# Antibody Recognition of a Variovorax BON Domain-Containing Protein

The target was a BON domain-containing protein from Variovorax, and the sequence used may represent a single domain of it.

Target sequence: MTGSSPASRRDQLEYLGFAISIEVTRKNEVLALRADIHEDRDFKGRVALTGPLSDEGALLKKLLDKARHFVDVAIAREEDADHSAGSFGATRP

The site had two parts. Its helical portion mixed hydrophobic residues (L60, L64, I75, A76) with charged ones (K61, D65, R68, D72, E78, E79). Beside it, strands and a loop presented D11, E14, Y15, L16 and E39.

The binder was an antibody Fv, numbered here sequentially along each chain rather than by an antibody convention.

Starting design: VH: EVQLQQSGTVLARPGASVKMSCEASGYDLTDYFIHWLKKRPGQGLEWIGTILEKYGRKSYNQRFKGKAKLTAVTSTSTAYMELSSLTNEDSAVYYCTRSGLILQPPYGFDYWGQGTTLTVSS VL: DIQMTQTTSSLSASLGDRVTISCRASQDILKDLTWYQQKPDGTVKLLIYYASSLASGVPSRFSGSGSGTDYSLTISNLEQEDVANYFCQQELRYPYTFGGGTKLEIK

A model of the two together, with the target as the first chain:
């Protein structure tokens, strides 16, 4: 993970052309987890979770799944918008 | 019954390109990731990349960017991988396999093609 | 990249035995660990996903366990059909990576 602070960690991964930037912050006995989603530096959205310190692994897994699902939905919405606007040959399944 | 049928053995010269196929049947190709894997003797499998054709999206292992190009044709339910600038290091068995969308079954790579052997020799 | 290691490349055991095959990740993979069986004819079967969930149609004598960086596949009551190469995969993040495999033989 990133950062030397005992209160936060960071990571980043790529999924289908999107960058998913993760931040895990410890405040007292609670973890706050956040994933920011960008496509080519364009902010697309954020997912977030909180939970107890003892569940860090499960919470991080859940965050990653939600972030990737957010990307899947965003891609599908782009496909629908492009269909209406005639993008890429105006074909849809 | 889900099947992934891969194209036959390829013999090629260094510097050439090859395009191999993976024909899907028994399901809708567009609803699944298709992954490509490389297997060399004495080594573990290497993930080359994936394509989700419905949305025109791909991800590549950095080690294979510029080497491999993934495409698919929905009308024939066939995924393709093109390997370019072949060297002896590209000699391997190549597999296609599938996985479901995130948070949706199937989990893992549940069906695999039989493999395509590529031999690159001078 | 997350490296996956299976230090045992081959095992030999008797029918009815219980064997355990290990897999280690270079970093925490959050139980996103999958086990595969490759038969001598080359066919590959998914055995276990998410470290311990049994895939459809897989006999209950197969089980998986582990968390963090250390994972295991256990095969109980070995049968002749279990002669195969067993390999692990992390599915947490791209690039997906695989263990080198453990070949199982029956004496």
């Amino acid at each position: 993970m990133t950062g030397s602070s005992p209160a936060s960690r960071r990571d980043q991964l790529e999924y289908l052309g999107f960058a998913i930037s993760i931040e895990v912050t410890r405040k007292n006995e609670v973890l706050a987890l956040r994933a920011d989603i960008h496509e080519d530096r364009d902010f697309k959205g954020r997912v977030a979770l909180t939970g107890p310190l003892s569940d860090e692994g499960a919470l991080l897994k859940k965050l990653l799944d939600k972030a990737r699902h957010f990307v899947d939905v965003a891609i599908a919405r782009e496909e629908d918008a492009d269909h209406s606007a005639g993008s890429f040959g105006a074909t849809r399944p | 019954e889900v099947q992934l049928q891969q194209s036959g053995t390829v013999l090629a010269r260094p510097g050439a390109s090859v395009k191999m196929s993976c024909e899907a049947s028994g399901y809708d190709l567009t609803d699944y990731f298709i992954h490509w894997l490389k297997k060399r003797p004495g080594q573990g499998l290497e993930w080359i990349g994936t394509i989700l054709e419905k949305y025109g999206r791909k991800s590549y292992n950095q080690r294979f960017k510029g080497k491999a190009k993934l495409t698919a044709v929905t009308s024939t339910s066939t995924a393709y991988m093109e390997l370019s600038s072949l060297t002896n290091e590209d000699s391997a068995v190549y597999y296609c396999t599938r996985s479901g969308l995130i948070l949706q079954p199937p989990y893992g790579f549940d069906y695999w093609g039989q493999g395509t052997t590529l031999t690159v020799s001078s | 990249d997350i490296q996956m290691t299976q230090t045992t490349s081959s095992l030999s055991a008797s029918l009815g035995d219980r064997v355990t095959i290990s897999c280690r990740a270079s970093q925490d993979i959050l139980k996103d660990l999958t086990w595969y069986q490759q038969k001598p004819d080359g066919t590959v079967k998914l055995l276990i996903y998410y470290a311990s969930s049994l895939a459809s149609g897989v006999p209950s004598r197969f089980s998986g366990s582990g968390s963090g960086t250390d994972y295991s596949l256990t095969i109980s009551n070995l049968e002749q059909e279990d002669v195969a190469n067993y390999f692990c995969q992390q599915e947490l993040r791209y690039p997906y990576t695989f263990g080198g495999g453990t070949k199982l033989e029956i004496k």

Each design was compared with the incumbent, the best one so far. Nothing was measured in a laboratory: all structures were computed, and each effect was judged from a predicted score for the interface.

## 1. Light-chain L30W

Light-chain L30, in CDR-L1, lay against target L60 and K61. Replacing it with tryptophan was predicted to destabilize the complex severely. The variant could not be placed reliably on the target, so its contacts were unknown. A rigid indole may have been too bulky for a patch of helix that accommodated leucine.

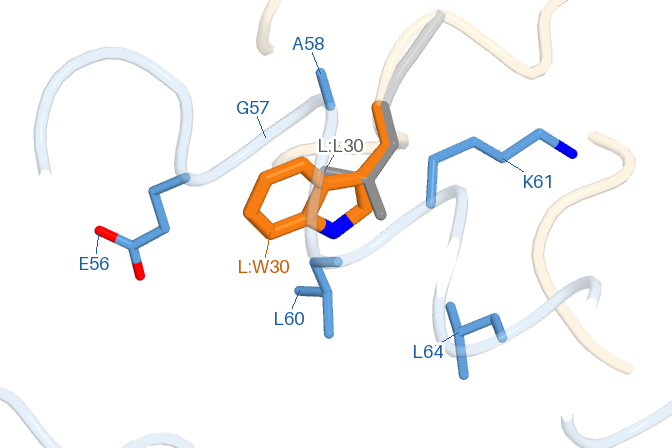
Light-chain L30W near target L60 and K61, with the old side chain gray, the new one orange and target residues blue. Throughout, dashed lines are the polar contacts of just the one model drawn; the text counts only contacts that most of the models share.

## 2. Heavy-chain S59L

Heavy-chain S59, in CDR-H2, formed hydrogen bonds with target E14 and the backbone of L16. With leucine in its place, predicted binding was much weaker, and no dependable pose emerged. Leucine has no hydroxyl to make these bonds, and its extra bulk probably fitted poorly so close to the target backbone.

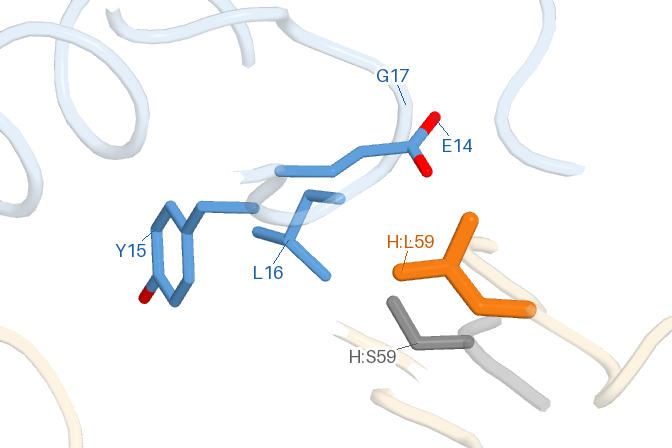
Heavy-chain S59L beside target E14, Y15 and L16.

## 3. Light-chain D32G

This swap removed the side chain of light-chain D32, a CDR-L1 residue that formed a salt bridge with target K61. The modelled interface deteriorated sharply, leaving the binding arrangement uncertain. Loss of the charge pair was the likeliest cause, although glycine could also have loosened the loop.

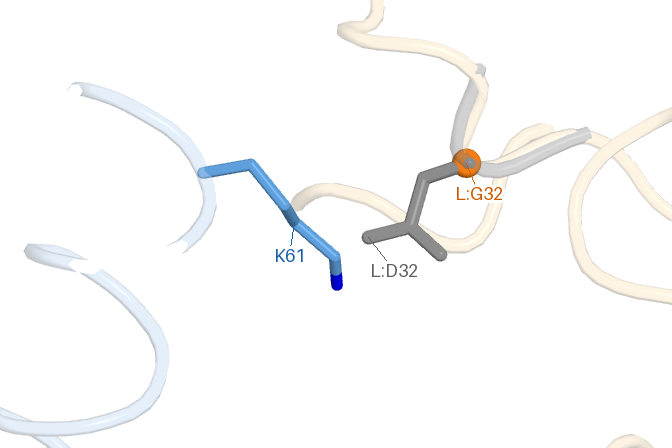
Light-chain D32G opposite target K61.

## 4. Heavy-chain R57H

Heavy-chain R57, in CDR-H2, made salt bridges with target E39 and E78, rested against L16 and I75, and hydrogen-bonded to the L16 backbone. The histidine variant was inferior by the score, and its position on the target was unresolved. Shorter and mostly uncharged at neutral pH, histidine presumably could not engage both glutamates.

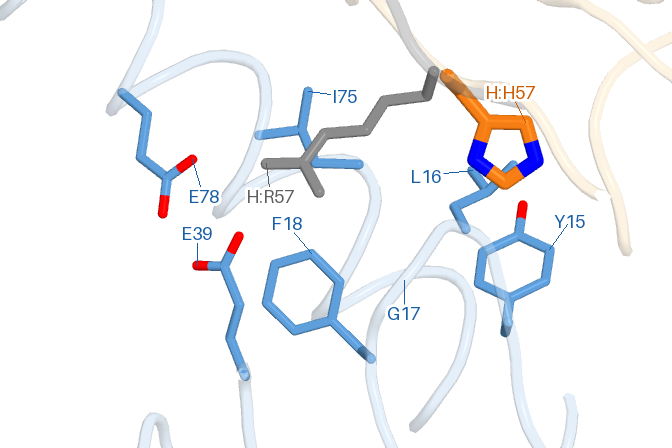
Heavy-chain R57H among target L16, E39, I75 and E78.

## 5. Heavy-chain R57L

The same arginine, with its two salt bridges and its contacts to target L16 and I75, was next replaced by leucine. This design was predicted to bind more weakly than the incumbent and gave no trustworthy pose. Leucine could in principle supply hydrophobic contact, so the two swaps together suggested that arginine's charge and reach mattered.

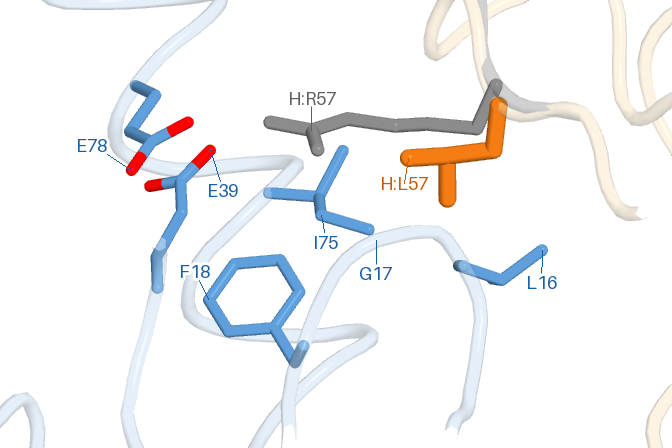
Heavy-chain R57L with target L16, E39, I75 and E78.

## 6. Light-chain Y94F

Light-chain Y94, in CDR-L3, sat against target Y15, and the swap to phenylalanine removed only its hydroxyl. Predicted binding became much stronger, and this design became the incumbent.

F94 still touched Y15, so the contacts alone did not explain the gain. One possibility is that the hydroxyl had been partly buried without a hydrogen-bond partner, paying a cost for shedding water that phenylalanine avoided.

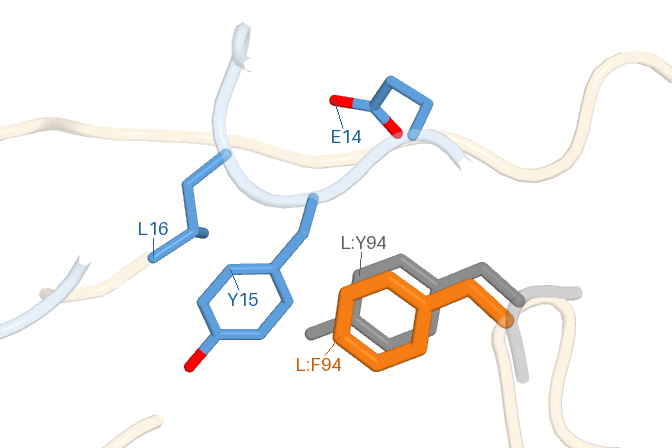
Light-chain Y94F next to target E14, Y15 and L16.

## 7. Heavy-chain F33Y and light-chain F94Y

Two rings each received a hydroxyl: heavy-chain F33 in CDR-H1, which contacted target Y15 and L16, and light-chain F94, which contacted Y15. The pair was predicted to destabilize the complex greatly, and no reliable pose was found. Undoing the favorable Y94F swap could have accounted for much of the loss, so the effect of F33Y itself remained unknown.

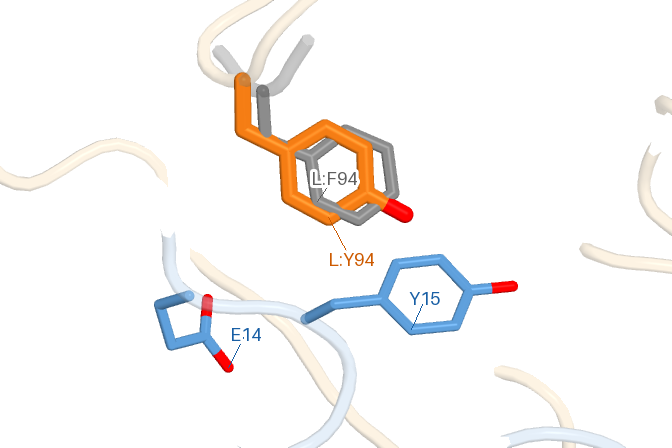
Light-chain F94Y near target E14 and Y15.

## 8. Heavy-chain R57H with light-chain F94 in place

Histidine was tried again at heavy-chain R57, the partner of target E39 and E78, this time in the incumbent carrying light-chain F94. The design was far inferior by the score, and its docking was again uncertain. The gain at Y15 apparently could not compensate for removing the positive charge from this acidic patch.

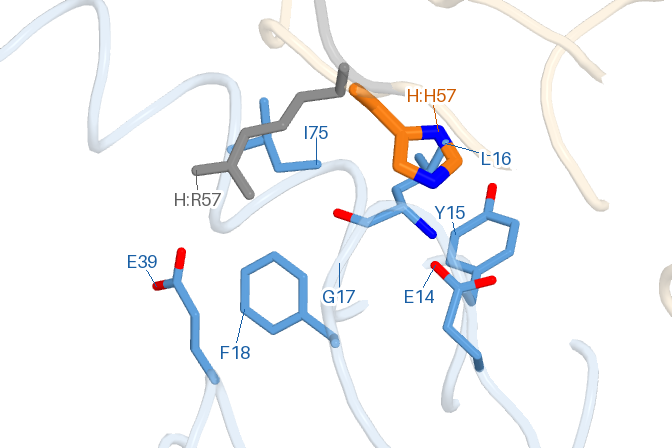
Heavy-chain R57H facing target L16, E39 and I75.

## 9. Light-chain Y50W

Light-chain Y50, in CDR-L2, leaned on target K61. Tryptophan here made predicted binding much weaker, with no well-defined complex. Aromatic rings often pair well with lysine, but the larger ring may have crowded K61, which also contacted light-chain L30 and D32.

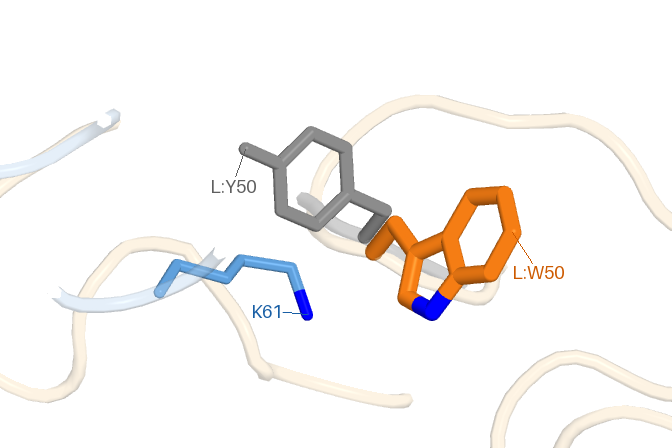
Light-chain Y50W alongside target K61.

## 10. Heavy-chain S59E

Glutamate replaced heavy-chain S59, the hydrogen-bond partner of target E14 and the L16 backbone. The modelled interface deteriorated badly, and the pose could not be established. A carboxylate would be expected to repel E14. Since neutral leucine had also fared poorly, the broader requirement was probably a small side chain able to donate a hydrogen bond.

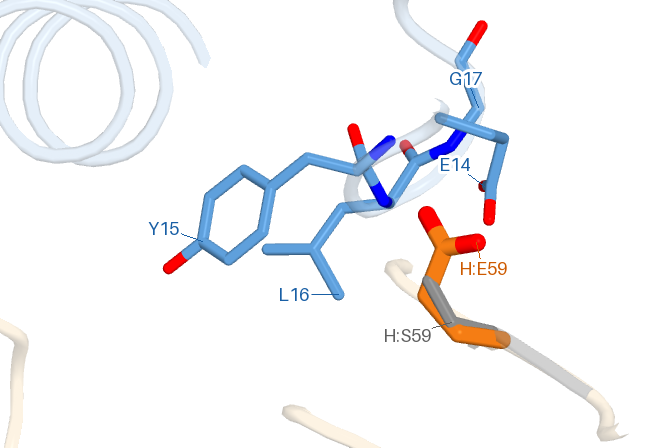
Heavy-chain S59E close to target E14, Y15 and L16.

## 11. Heavy-chain F33L

Heavy-chain F33, whose ring touched target Y15 and L16, was changed to leucine. The design was predicted to bind more tightly and became the incumbent.

L33 kept only the L16 contact, but other heavy-chain residues gained partners. L52 met target L16, L101 met D72, and the I102 backbone hydrogen-bonded to D72. Meanwhile, heavy-chain R57 lost its bond to the L16 backbone. The smaller side chain may have let the neighboring loops settle more closely onto the target.

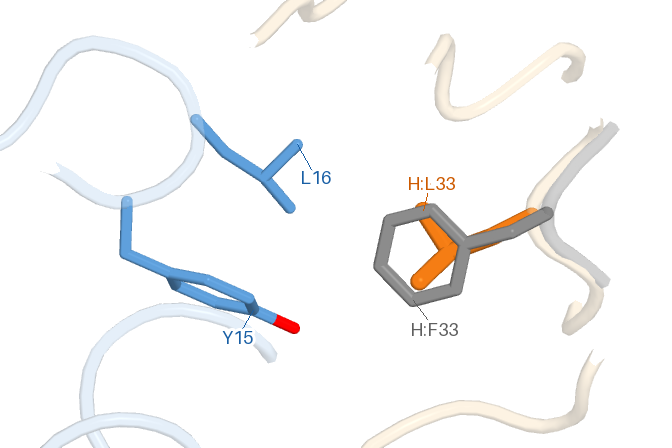
Heavy-chain F33L against target Y15 and L16.

## 12. Heavy-chain K58T and I102V

Heavy-chain K58, in CDR-H2, only grazed target E14, L16 and G17. Heavy-chain I102, in CDR-H3, lay against Y15, D65 and R68 and bonded to D72 through its backbone. Shortening them to threonine and valine improved the modelled interface, and both swaps entered the incumbent.

T58 remained just as peripheral. V102 retained D65 and R68 but lost the Y15 contact and the D72 bond. These changes did not explain the improvement, and neither swap could be credited alone.

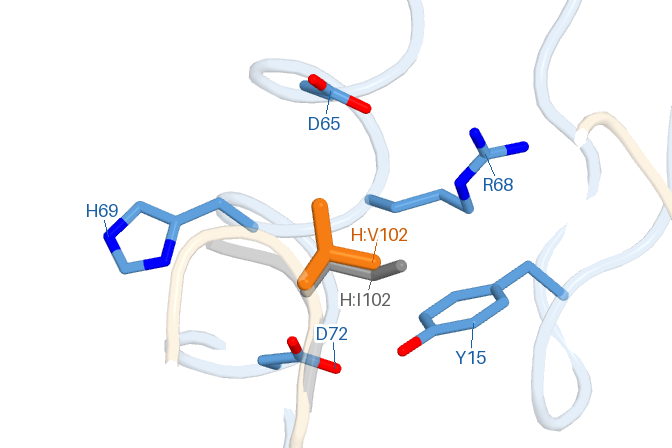
Heavy-chain I102V surrounded by target Y15, D65, R68 and D72.

## 13. Light-chain L92E

Light-chain L92, in CDR-L3, touched target L64 and made a backbone hydrogen bond to R68. With glutamate there, predicted binding was essentially unchanged, and the incumbent stayed. E92 lost the L64 contact but preserved the hydrogen bond, which required no particular side chain. The hydrophobic contact may have been minor, or its loss offset by attraction to the nearby arginine.

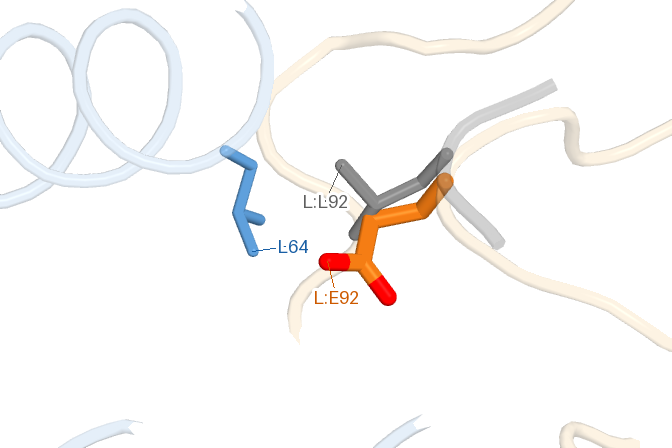
Light-chain L92E near target L64.

## 14. Heavy-chain G100P and Q104L

Neither heavy-chain G100 nor Q104, both in CDR-H3, had a persistent target contact. Changing them to proline and leucine was predicted to destabilize the complex strongly, and no credible pose resulted. The effect was probably indirect, because they flanked the contacting residues 101 to 103 and proline restricts backbone geometry. The two contributions could not be separated.

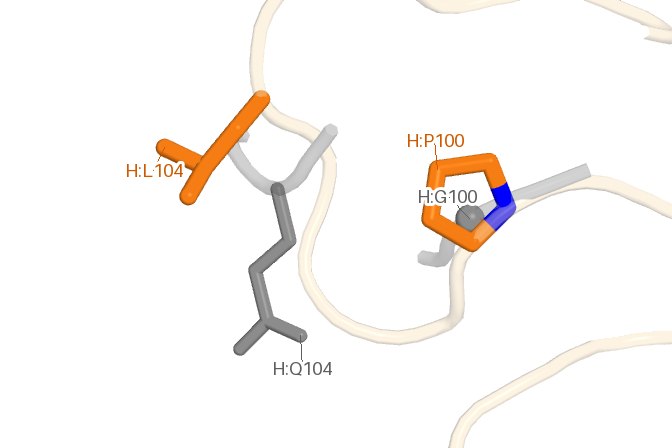
Heavy-chain G100P and Q104L, with no target residue close enough to draw.

## 15. Heavy-chain L29V and G100P

Here G100P was paired with valine at heavy-chain L29, a CDR-H1 residue that likewise lacked a lasting target contact. The design was inferior by the score and was not kept. Neither new residue engaged the target, so contacts offered no explanation. Proline was common to this design and the previous one, which cast suspicion on it, but it was never tested alone.

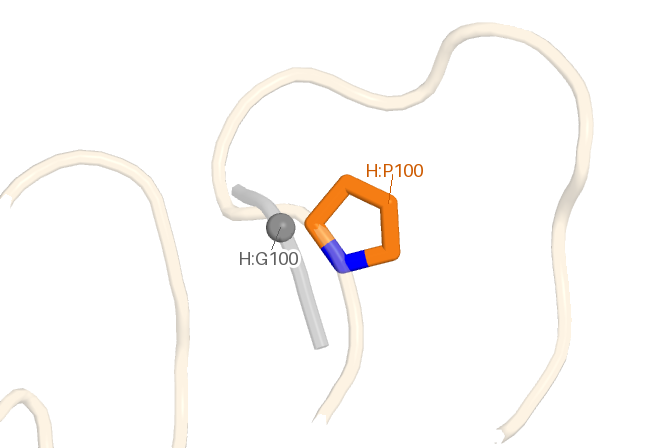
Heavy-chain G100P, with no target residue near enough to be shown.

## What the target favored

The best design was design 12, which carried heavy-chain F33L, K58T and I102V together with light-chain Y94F. It was far superior to the start by the score, and its interface was predicted with confidence.

Final design: VH: EVQLQQSGTVLARPGASVKMSCEASGYDLTDYLIHWLKKRPGQGLEWIGTILEKYGRTSYNQRFKGKAKLTAVTSTSTAYMELSSLTNEDSAVYYCTRSGLVLQPPYGFDYWGQGTTLTVSS VL: DIQMTQTTSSLSASLGDRVTISCRASQDILKDLTWYQQKPDGTVKLLIYYASSLASGVPSRFSGSGSGTDYSLTISNLEQEDVANYFCQQELRFPYTFGGGTKLEIK

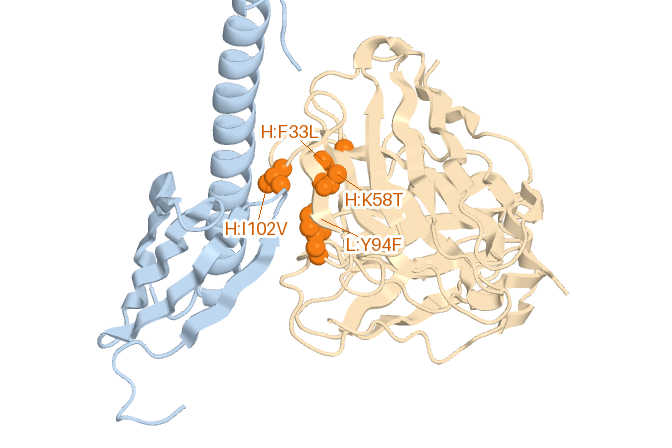
The final complex, with the target pale blue, the binder pale orange and the side chains that differ from the start as orange spheres.

The predictions favored three polar anchors. Heavy-chain R57 supplied a long, positive side chain for target E39, E78 and, in the final model, E79. Heavy-chain S59 offered a small hydroxyl to E14 and the L16 backbone, and light-chain D32 placed a negative charge against K61.

Around these, the predictions favored nonpolar side chains of the proper size: phenylalanine at light-chain 94 for target Y15, leucine at heavy-chain 33 for L16, and leucine at light-chain 30 for L60 and K61. Heavy-chain L52, Y55 and residues 101 to 103 extended the contact across the helical surface, and light-chain R93 paired with D11, although none was tested alone. Light-chain 92 tolerated either leucine or glutamate.

The predictions argued against tryptophan near target K61, a hydroxyl on the ring at light-chain 94, loss of either charged anchor, and leucine or glutamate at heavy-chain 59. More tentatively, they favored keeping proline out of heavy-chain position 100.